Side-chain changes in a minibinder against DNA polymerase III subunit chi

The target is DNA polymerase III subunit chi from Pseudomonadota.

Target sequence: MTASQISFYILSPQKKQLAFVCQLISTVLTKSEDSIIVVAASELLPSLDDRLWSLSDVAFIPHQIIQQLDAFHHQKLPASVVLTDNIELVTQFDGIVINLTNEAIVDTQASRLLEVIDAAPEQVESGRHKYRVYQAQLQALATISPPAIQVFQIP

Starting binder, 87 residues: MSEEERRELRRYVDELVYLYYLLEDADDGERERVRRKIRGVYRKLMENEEFVRILMKFRKSGSARELIEYLIREGYVGNYERYFRRR

The two are predicted to dock like this:
């Protein structure tokens, strides 16, 4: 079962994905008390980590990289932002998930799921697939008026 | 926390504070090198549980100024004469 609120951020070819993601994290932290899990390919984690520690000359976002489920469950001090390449972390997580991977997140307790879709053809194709998967899941919740998936075009 | 851990924490906190002050005067080339060093210091500080606890107080505010002011006020700076001002 996927999240109850889903938003797609469709990036133009000129938009830098990681810069947008850092901006999105900052906006979410400003507007919500929920913790955030960012799911990304392993190769992206070092770049995200770098950007979050030096968001600007005077800004940073506290975070941890956690790649093992047991490490996530046994955190002594839960981080507001967790970066991971392990989708299993989101299964029982009830905060906000930001998905940077090509895989749909179909098993989560997240209150919000934020999909960031880069202009690369593979991401466009996977984005369409994810949208159809989420649409089908939301319709299956047997509501008279199924909630709309929000789509934002980012110039 | 042991005295050795406390001294190490203060050493890295001093380095963090120094690097942020250095960043204020850095030109474009130096700025990138200083920012890289700042990231390295954060990674070392995150190995200390007390620093992690402090950092979690800044969940919504990622302001280096607020963090530095807190660290100075609470006595986490080992060589505070460089950054202490009396008025």
């Amino acid at each position: 079962m996927t999240a109850s609120q889903i938003s797609f951020y469709i990036l133009s070819p000129q938009k830098k994905q990681l810069a947008f993601v850092c901006q999105l994290i900052s906006t979410v932290l400003t507007k919500s008390e929920d913790s955030i899990i960012v799911v990304a390919a392993s190769e992206l984690l070092p770049s995200l980590d770098d950007r979050l520690w030096s968001l600007s000359d005077v800004a940073f976002i506290p975070h941890q990289i956690i790649q093992q489920l047991d490490a996530f469950h046994h955190q002594k001090l839960p981080a507001s932002v967790v970066l991971t390449d392990n989708i299993e972390l989101v299964t029982q997580f009830d905060g906000i998930v930001i998905n940077l991977t090509n895989e749909a997140i179909v098993d989560t307790q997240a209150s919000r799921l934020l999909e960031v879709i880069d202009a690369a053809p593979e991401q466009v194709e996977s984005g369409r697939h994810k949208y159809r998967v989420y649409q089908a899941q939301l319709q299956a919740l047997a509501t008279i008026s199924p909630p709309a998936i929000q789509v934002f075009q980012i110039p | 926390m042991s005295e050795e851990e406390r001294r190490e924490l203060r050493r890295y906190v001093d380095e963090l504070v120094y690097l942020y002050y250095l960043l204020e005067d850095a030109d474009d080339g130096e700025r990138e090198r200083v920012r890289r060093k700042i990231r390295g210091v954060y990674r070392k500080l995150m190995e200390n549980e007390e620093f992690v606890r402090i950092l979690m107080k800044f969940r919504k505010s990622g302001s280096a100024r607020e963090l530095i002011e807190y660290l100075i006020r609470e006595g986490y700076v080992g060589n505070y004469e460089r950054y202490f001002r009396r008025r």

None of these binders has been made or assayed; all structures and binding effects are predictions.

The first variant, Y42E in the binder's second helix, gives a large predicted loss. Y42 lies against the target's W53 and F60, and with glutamate in its place the complex cannot be modelled reliably. A short, charged side chain is probably a poor substitute for a ring between aromatic neighbours. The starting design remains the incumbent.

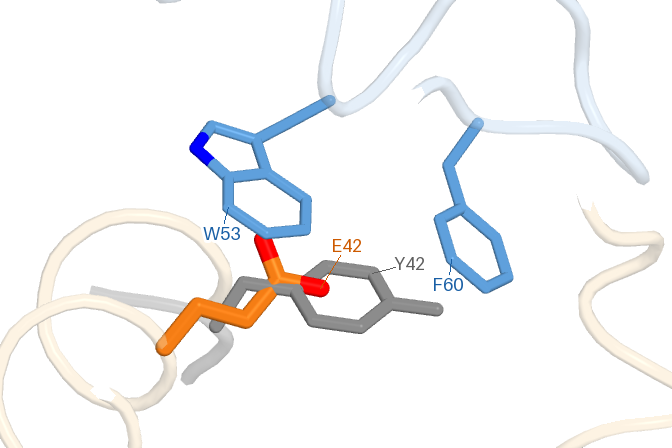
Y42E beside target W53 and F60, with the old side chain gray, the new one orange and target residues blue. These views use one predicted model apiece and draw its polar contacts as dashes; the text goes by what most predictions agree on, which may be fewer bonds.

L23A, in the first helix, is predicted to be neutral. Leucine touches target D57, whereas alanine has no consistent partner. Binder R35 also loses a backbone hydrogen bond to target S54, and binder R59 its contacts with target E33. These contacts appear dispensable, but the change brings no advantage and is not kept.

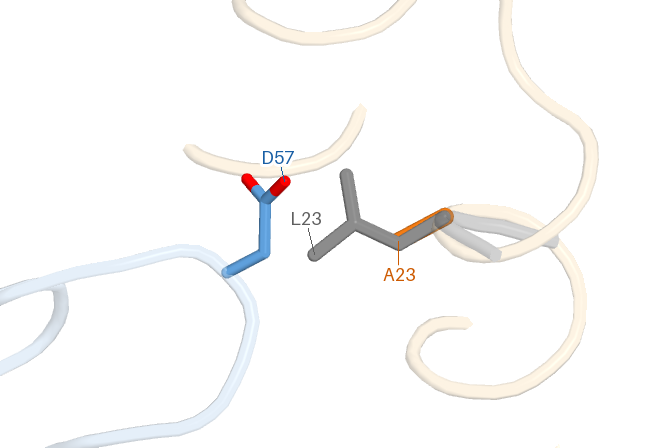
L23A near target D57.

R59Y underperforms the incumbent in silico. From the loop after the third helix, R59 hydrogen-bonds to target S80 and the backbone of target S32, E33 and D34. Tyrosine instead rests against target L29 and S80, while binder K60 picks up a bond to the S32 backbone. The rigid ring may fit this largely polar site less comfortably than flexible arginine.

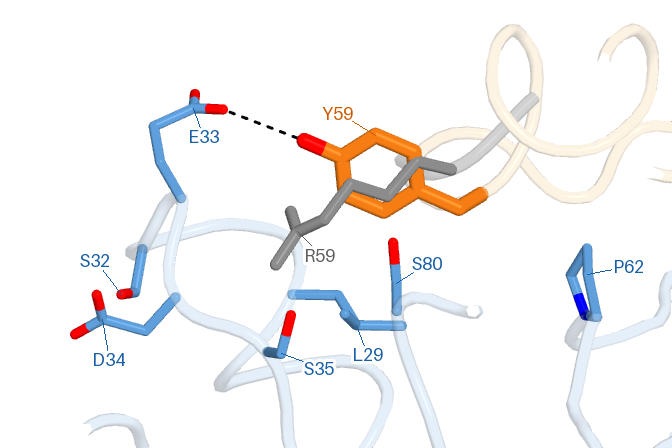
R59Y with target L29, S32, E33, D34 and S80 among its neighbours.

With R59W and A64K together, the modelled interface deteriorates sharply, and no dependable binding arrangement emerges. Tryptophan puts a still larger ring in the loop. A64, in the fourth helix, normally sits against target V58 and shares a backbone hydrogen bond with it, an approach that may leave little room for lysine. Either change could be responsible.

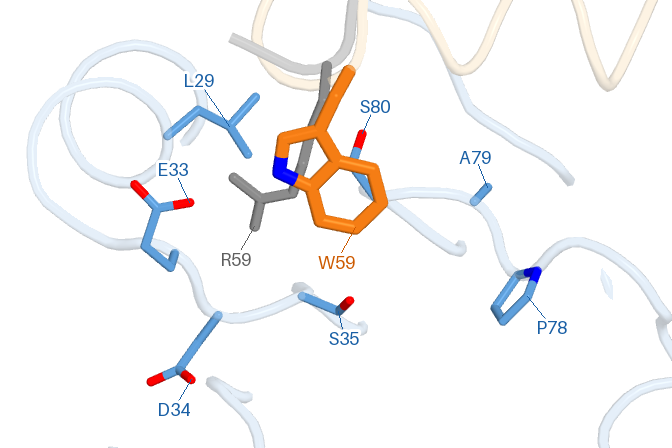
R59W near target L29, E33, D34 and S80.

Pairing L23F with R35I is predicted to be severely damaging. In the incumbent, R35 of the second helix forms a salt bridge with target D57, lies along S56 and bonds to the S54 backbone. Isoleucine can supply neither the charge nor that bond, and phenylalanine adds bulk beside the same aspartate. The variant's placement is too uncertain to separate these effects.

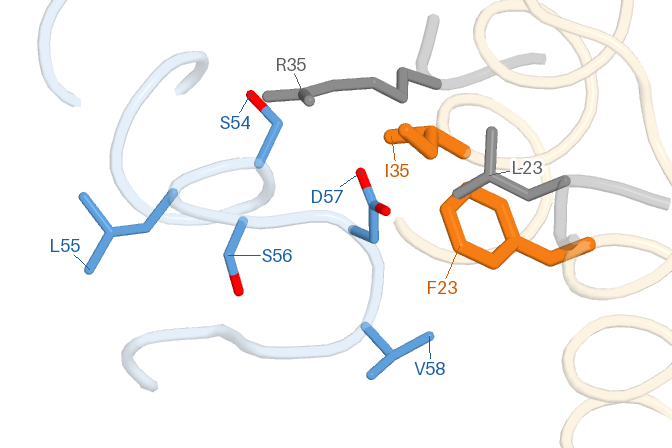
R35I and L23F beside target residues S54 to V58.

R35Q with A64D also produces a large predicted loss and an unresolved binding mode. Glutamine can donate hydrogen bonds but cannot form a salt bridge with target D57, while aspartate brings a charge next to the hydrophobic target V58. Both are plausible liabilities, and neither is tested alone.

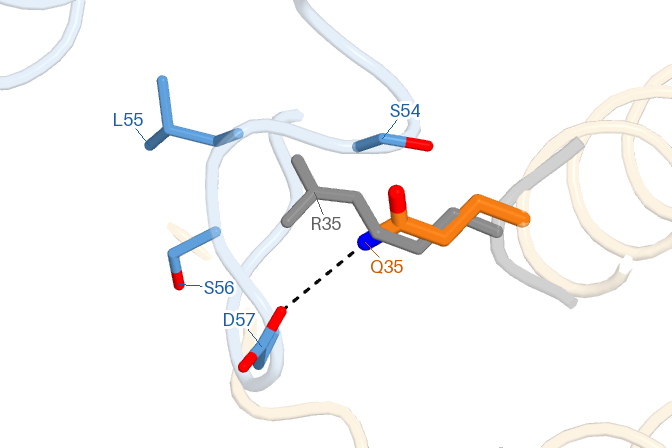
R35Q beside target S54, L55, S56 and D57.

The variant carrying M46F and F58H falls far behind the incumbent in silico. M46, in the second helix, touches target W53 and Q64; phenylalanine keeps W53 but exchanges Q64 for P62. In the third helix, F58 only grazes target P62, and histidine only grazes target F60. Binder A64 gains contact with F60, but binder R35 loses its hold on target S54 and S56, and binder R39 no longer nestles against target D50. The pair may shift the second helix out of its favoured position.

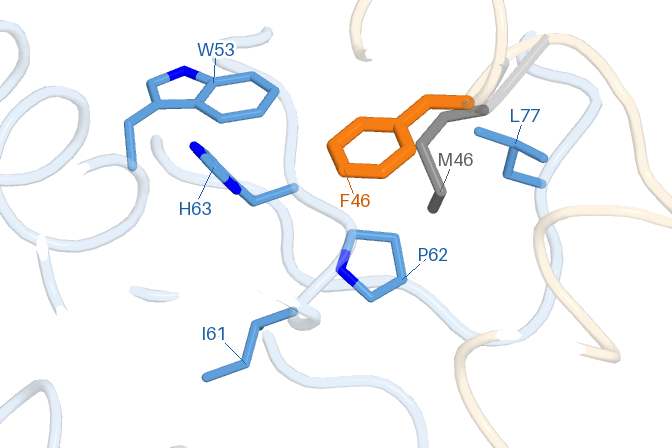
M46F near target W53, P62 and H63, with the old binder superposed on the new pose.

Under the single change L55Y, the modelled interface deteriorates greatly. Binder L55, in the third helix, fits against target W53, F60 and P62, and the tyrosine variant finds no convincing way to dock. This hydrophobic patch seems unable to accommodate the longer ring and its hydroxyl.

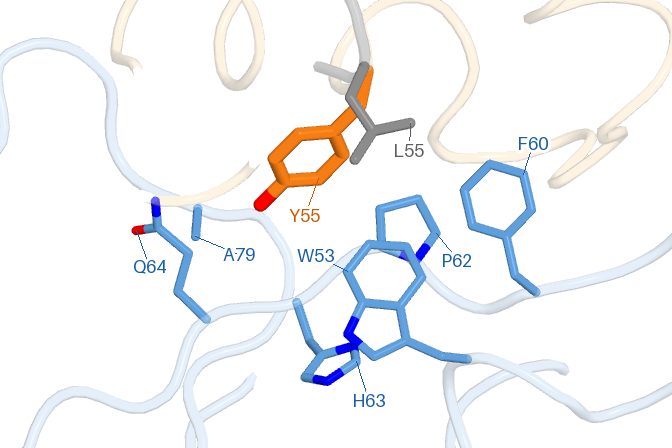
L55Y among target W53, F60, P62 and Q64.

V52S combined with S63N yields a predicted gain. V52, in the third helix, touches target L77, a contact that serine does not maintain. At loop position 63, asparagine skims target V58 and F60 just as serine does. Binder M56 also loses contact with target A79. These contacts do not explain the gain, and neither change can be credited alone. Both are carried forward in the new incumbent.

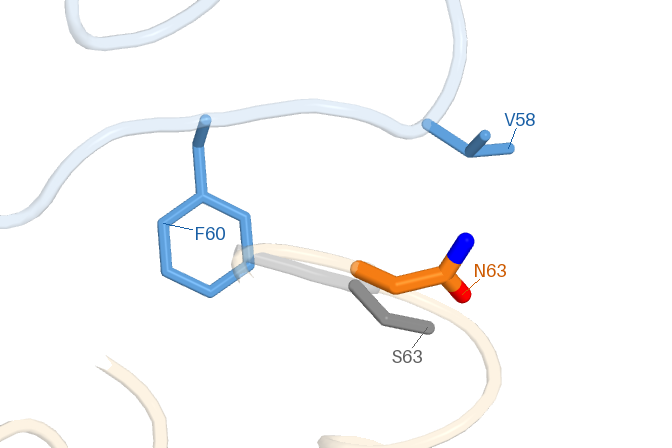
S63N beside target V58 and F60.

Adding M56K and K60W to this incumbent is predicted to be damaging. M56, in the third helix, only brushes target P78 and S80, whereas lysine bonds to the target L77 backbone and lies along L77, P78 and A79. In the loop, tryptophan trades K60's salt bridge with target E33 for contact with L29, and binder R59 no longer lies against target S80. The lost charge pair may matter, although the changes are not separated.

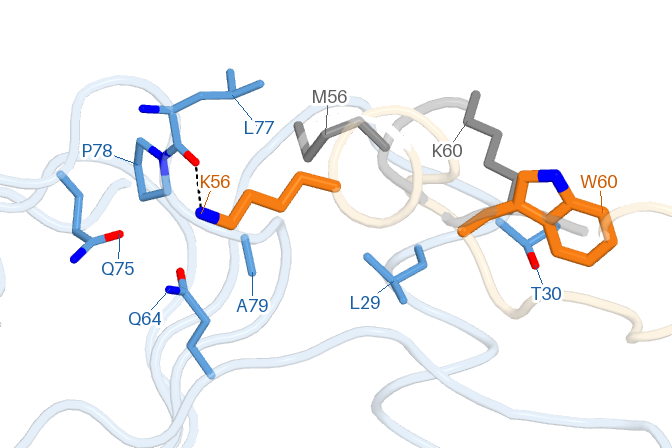
M56K and K60W with target L29, T30, L77, P78 and A79.

G62F with L67I underperforms by a wide margin in silico. Phenylalanine preserves the backbone hydrogen bond from loop residue G62 to target F60 and adds side-chain contact with F60 and P62. Isoleucine, like L67 in the fourth helix, touches F60, and binder E49 gains a salt bridge with target K76. However, binder L55 loses target W53, and binder R59 loses its close fit against target S80. Replacing a flexible glycine, or putting a beta-branched residue in a helix, may distort the binder at a cost the new contacts cannot repay.

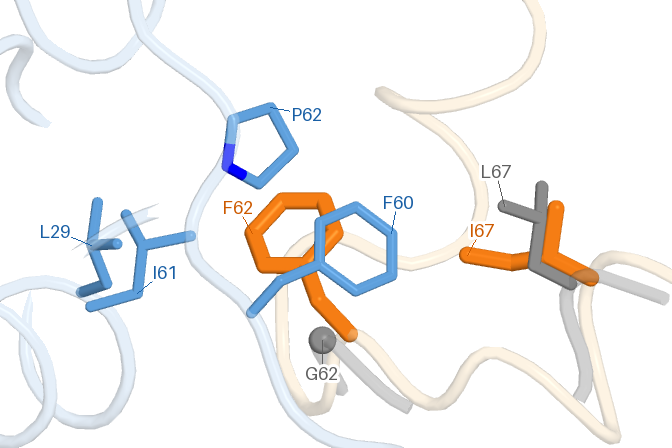
G62F and L67I near target L29, F60, I61 and P62.

A large predicted loss follows R39K with L67A, leaving the binder's position uncertain. R39, in the second helix, lies against target D50, W53 and S54, forming a salt bridge with D50 and a hydrogen bond with S54. Lysine retains the charge but lacks arginine's broad, flat bonding group, while alanine removes most of the side chain that meets target F60. Either could undermine the interface.

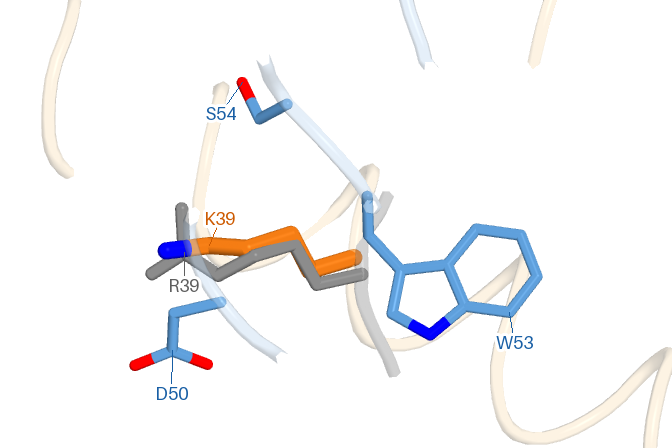
R39K beside target D50, W53 and S54.

M56N is predicted to be tolerated, with no clear gain or loss. Asparagine replaces methionine's glancing contacts with a hydrogen bond to target S80, and binder K60 gains bonds to the backbone of target L29 and T30. Additional hydrogen bonds need not help, perhaps because these groups already bond well to water. The incumbent keeps M56.

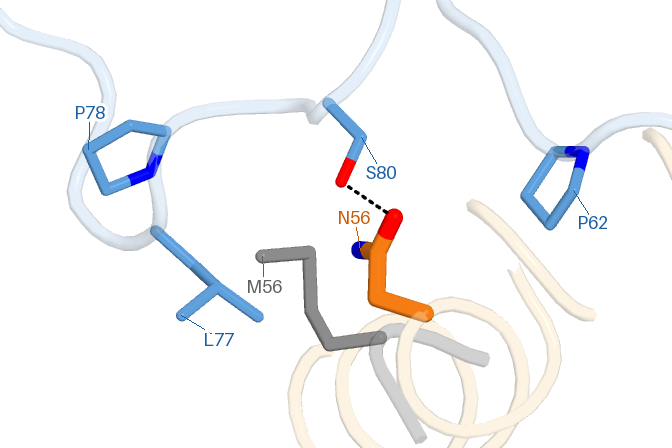
M56N near target P62, L77, P78 and S80.

With Y42I and S52N, the modelled interface deteriorates severely and no trustworthy complex is obtained. S52 has no stable target partner to lose, whereas Y42 contacts target W53 and F60. Given the result for Y42E, loss of the ring is the likelier cause, although asparagine may contribute.

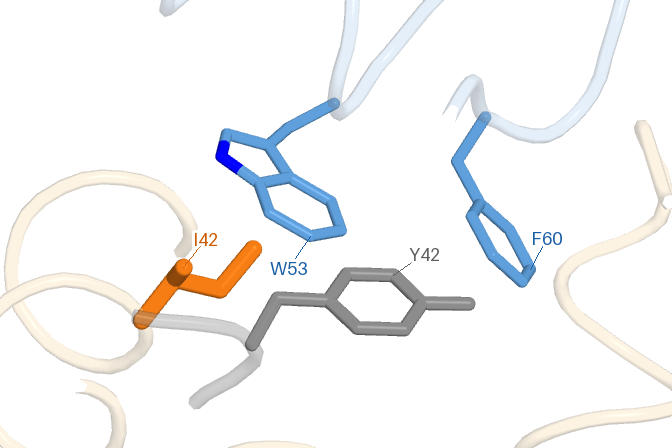
Y42I beside target W53 and F60.

R59A outperforms the incumbent in silico and is kept. Arginine's salt bridge with target E33 and its hydrogen bonds to target S32, D34 and S80 disappear, and alanine touches target P62 instead. Binder M56 now settles against target P62, H63 and A79, while binder L55 gives up F60 and P62 but retains W53. Since tyrosine does worse here in the starting design, the benefit plausibly comes from small size, which may let this part of the binder reseat.

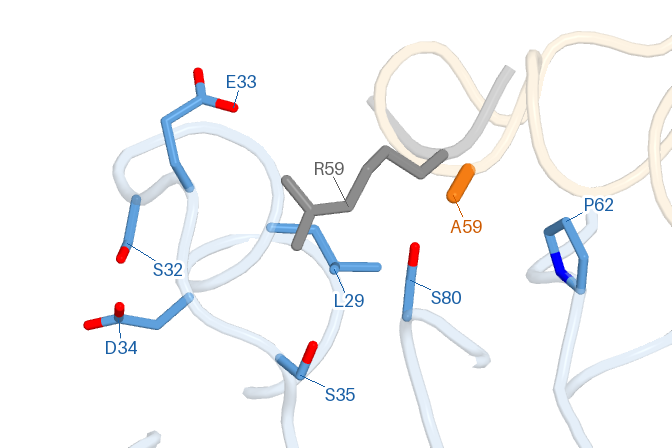
R59A with target S32, E33, D34, P62 and S80 among its neighbours.

The best design overall carries V52S, R59A and S63N. Its interface is modelled with confidence, and it shows a large predicted gain over the start.

Final sequence: MSEEERRELRRYVDELVYLYYLLEDADDGERERVRRKIRGVYRKLMENEEFSRILMKFAKSGNARELIEYLIREGYVGNYERYFRRR

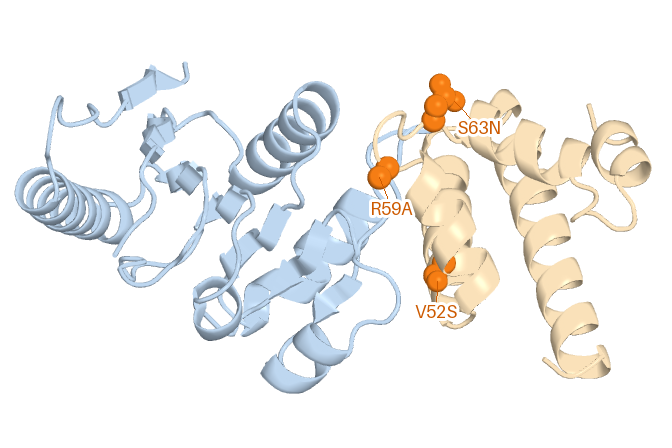
The final complex, with the target pale blue, the binder pale orange and the side chains that differ from the start as orange spheres.

The predictions favour a binder that covers target W53 and F60 with well-fitted, largely hydrophobic side chains. The clearest evidence supports aromatic Y42 and compact L55, with M46 and L67 completing the patch. Around it, binder R31 and R35 pair with target D57, R39 with D50, R43 with D49 and D50, and K60 with E33. Small G62 and A64 make backbone bonds to target F60 and V58. These surrounding residues look worth preserving, although each is changed only in combination or not at all.

Position 59 favours alanine, ideally with the S52 and N63 alongside which it is tested, while positions 23 and 56 allow some variation. The predictions argue against glutamate at 42 and aromatic rings at 55 or 59, and more tentatively against enlarging 62 or 64 or replacing the arginines at 35 and 39. Extra contacts alone are not enough to produce a predicted gain against this target.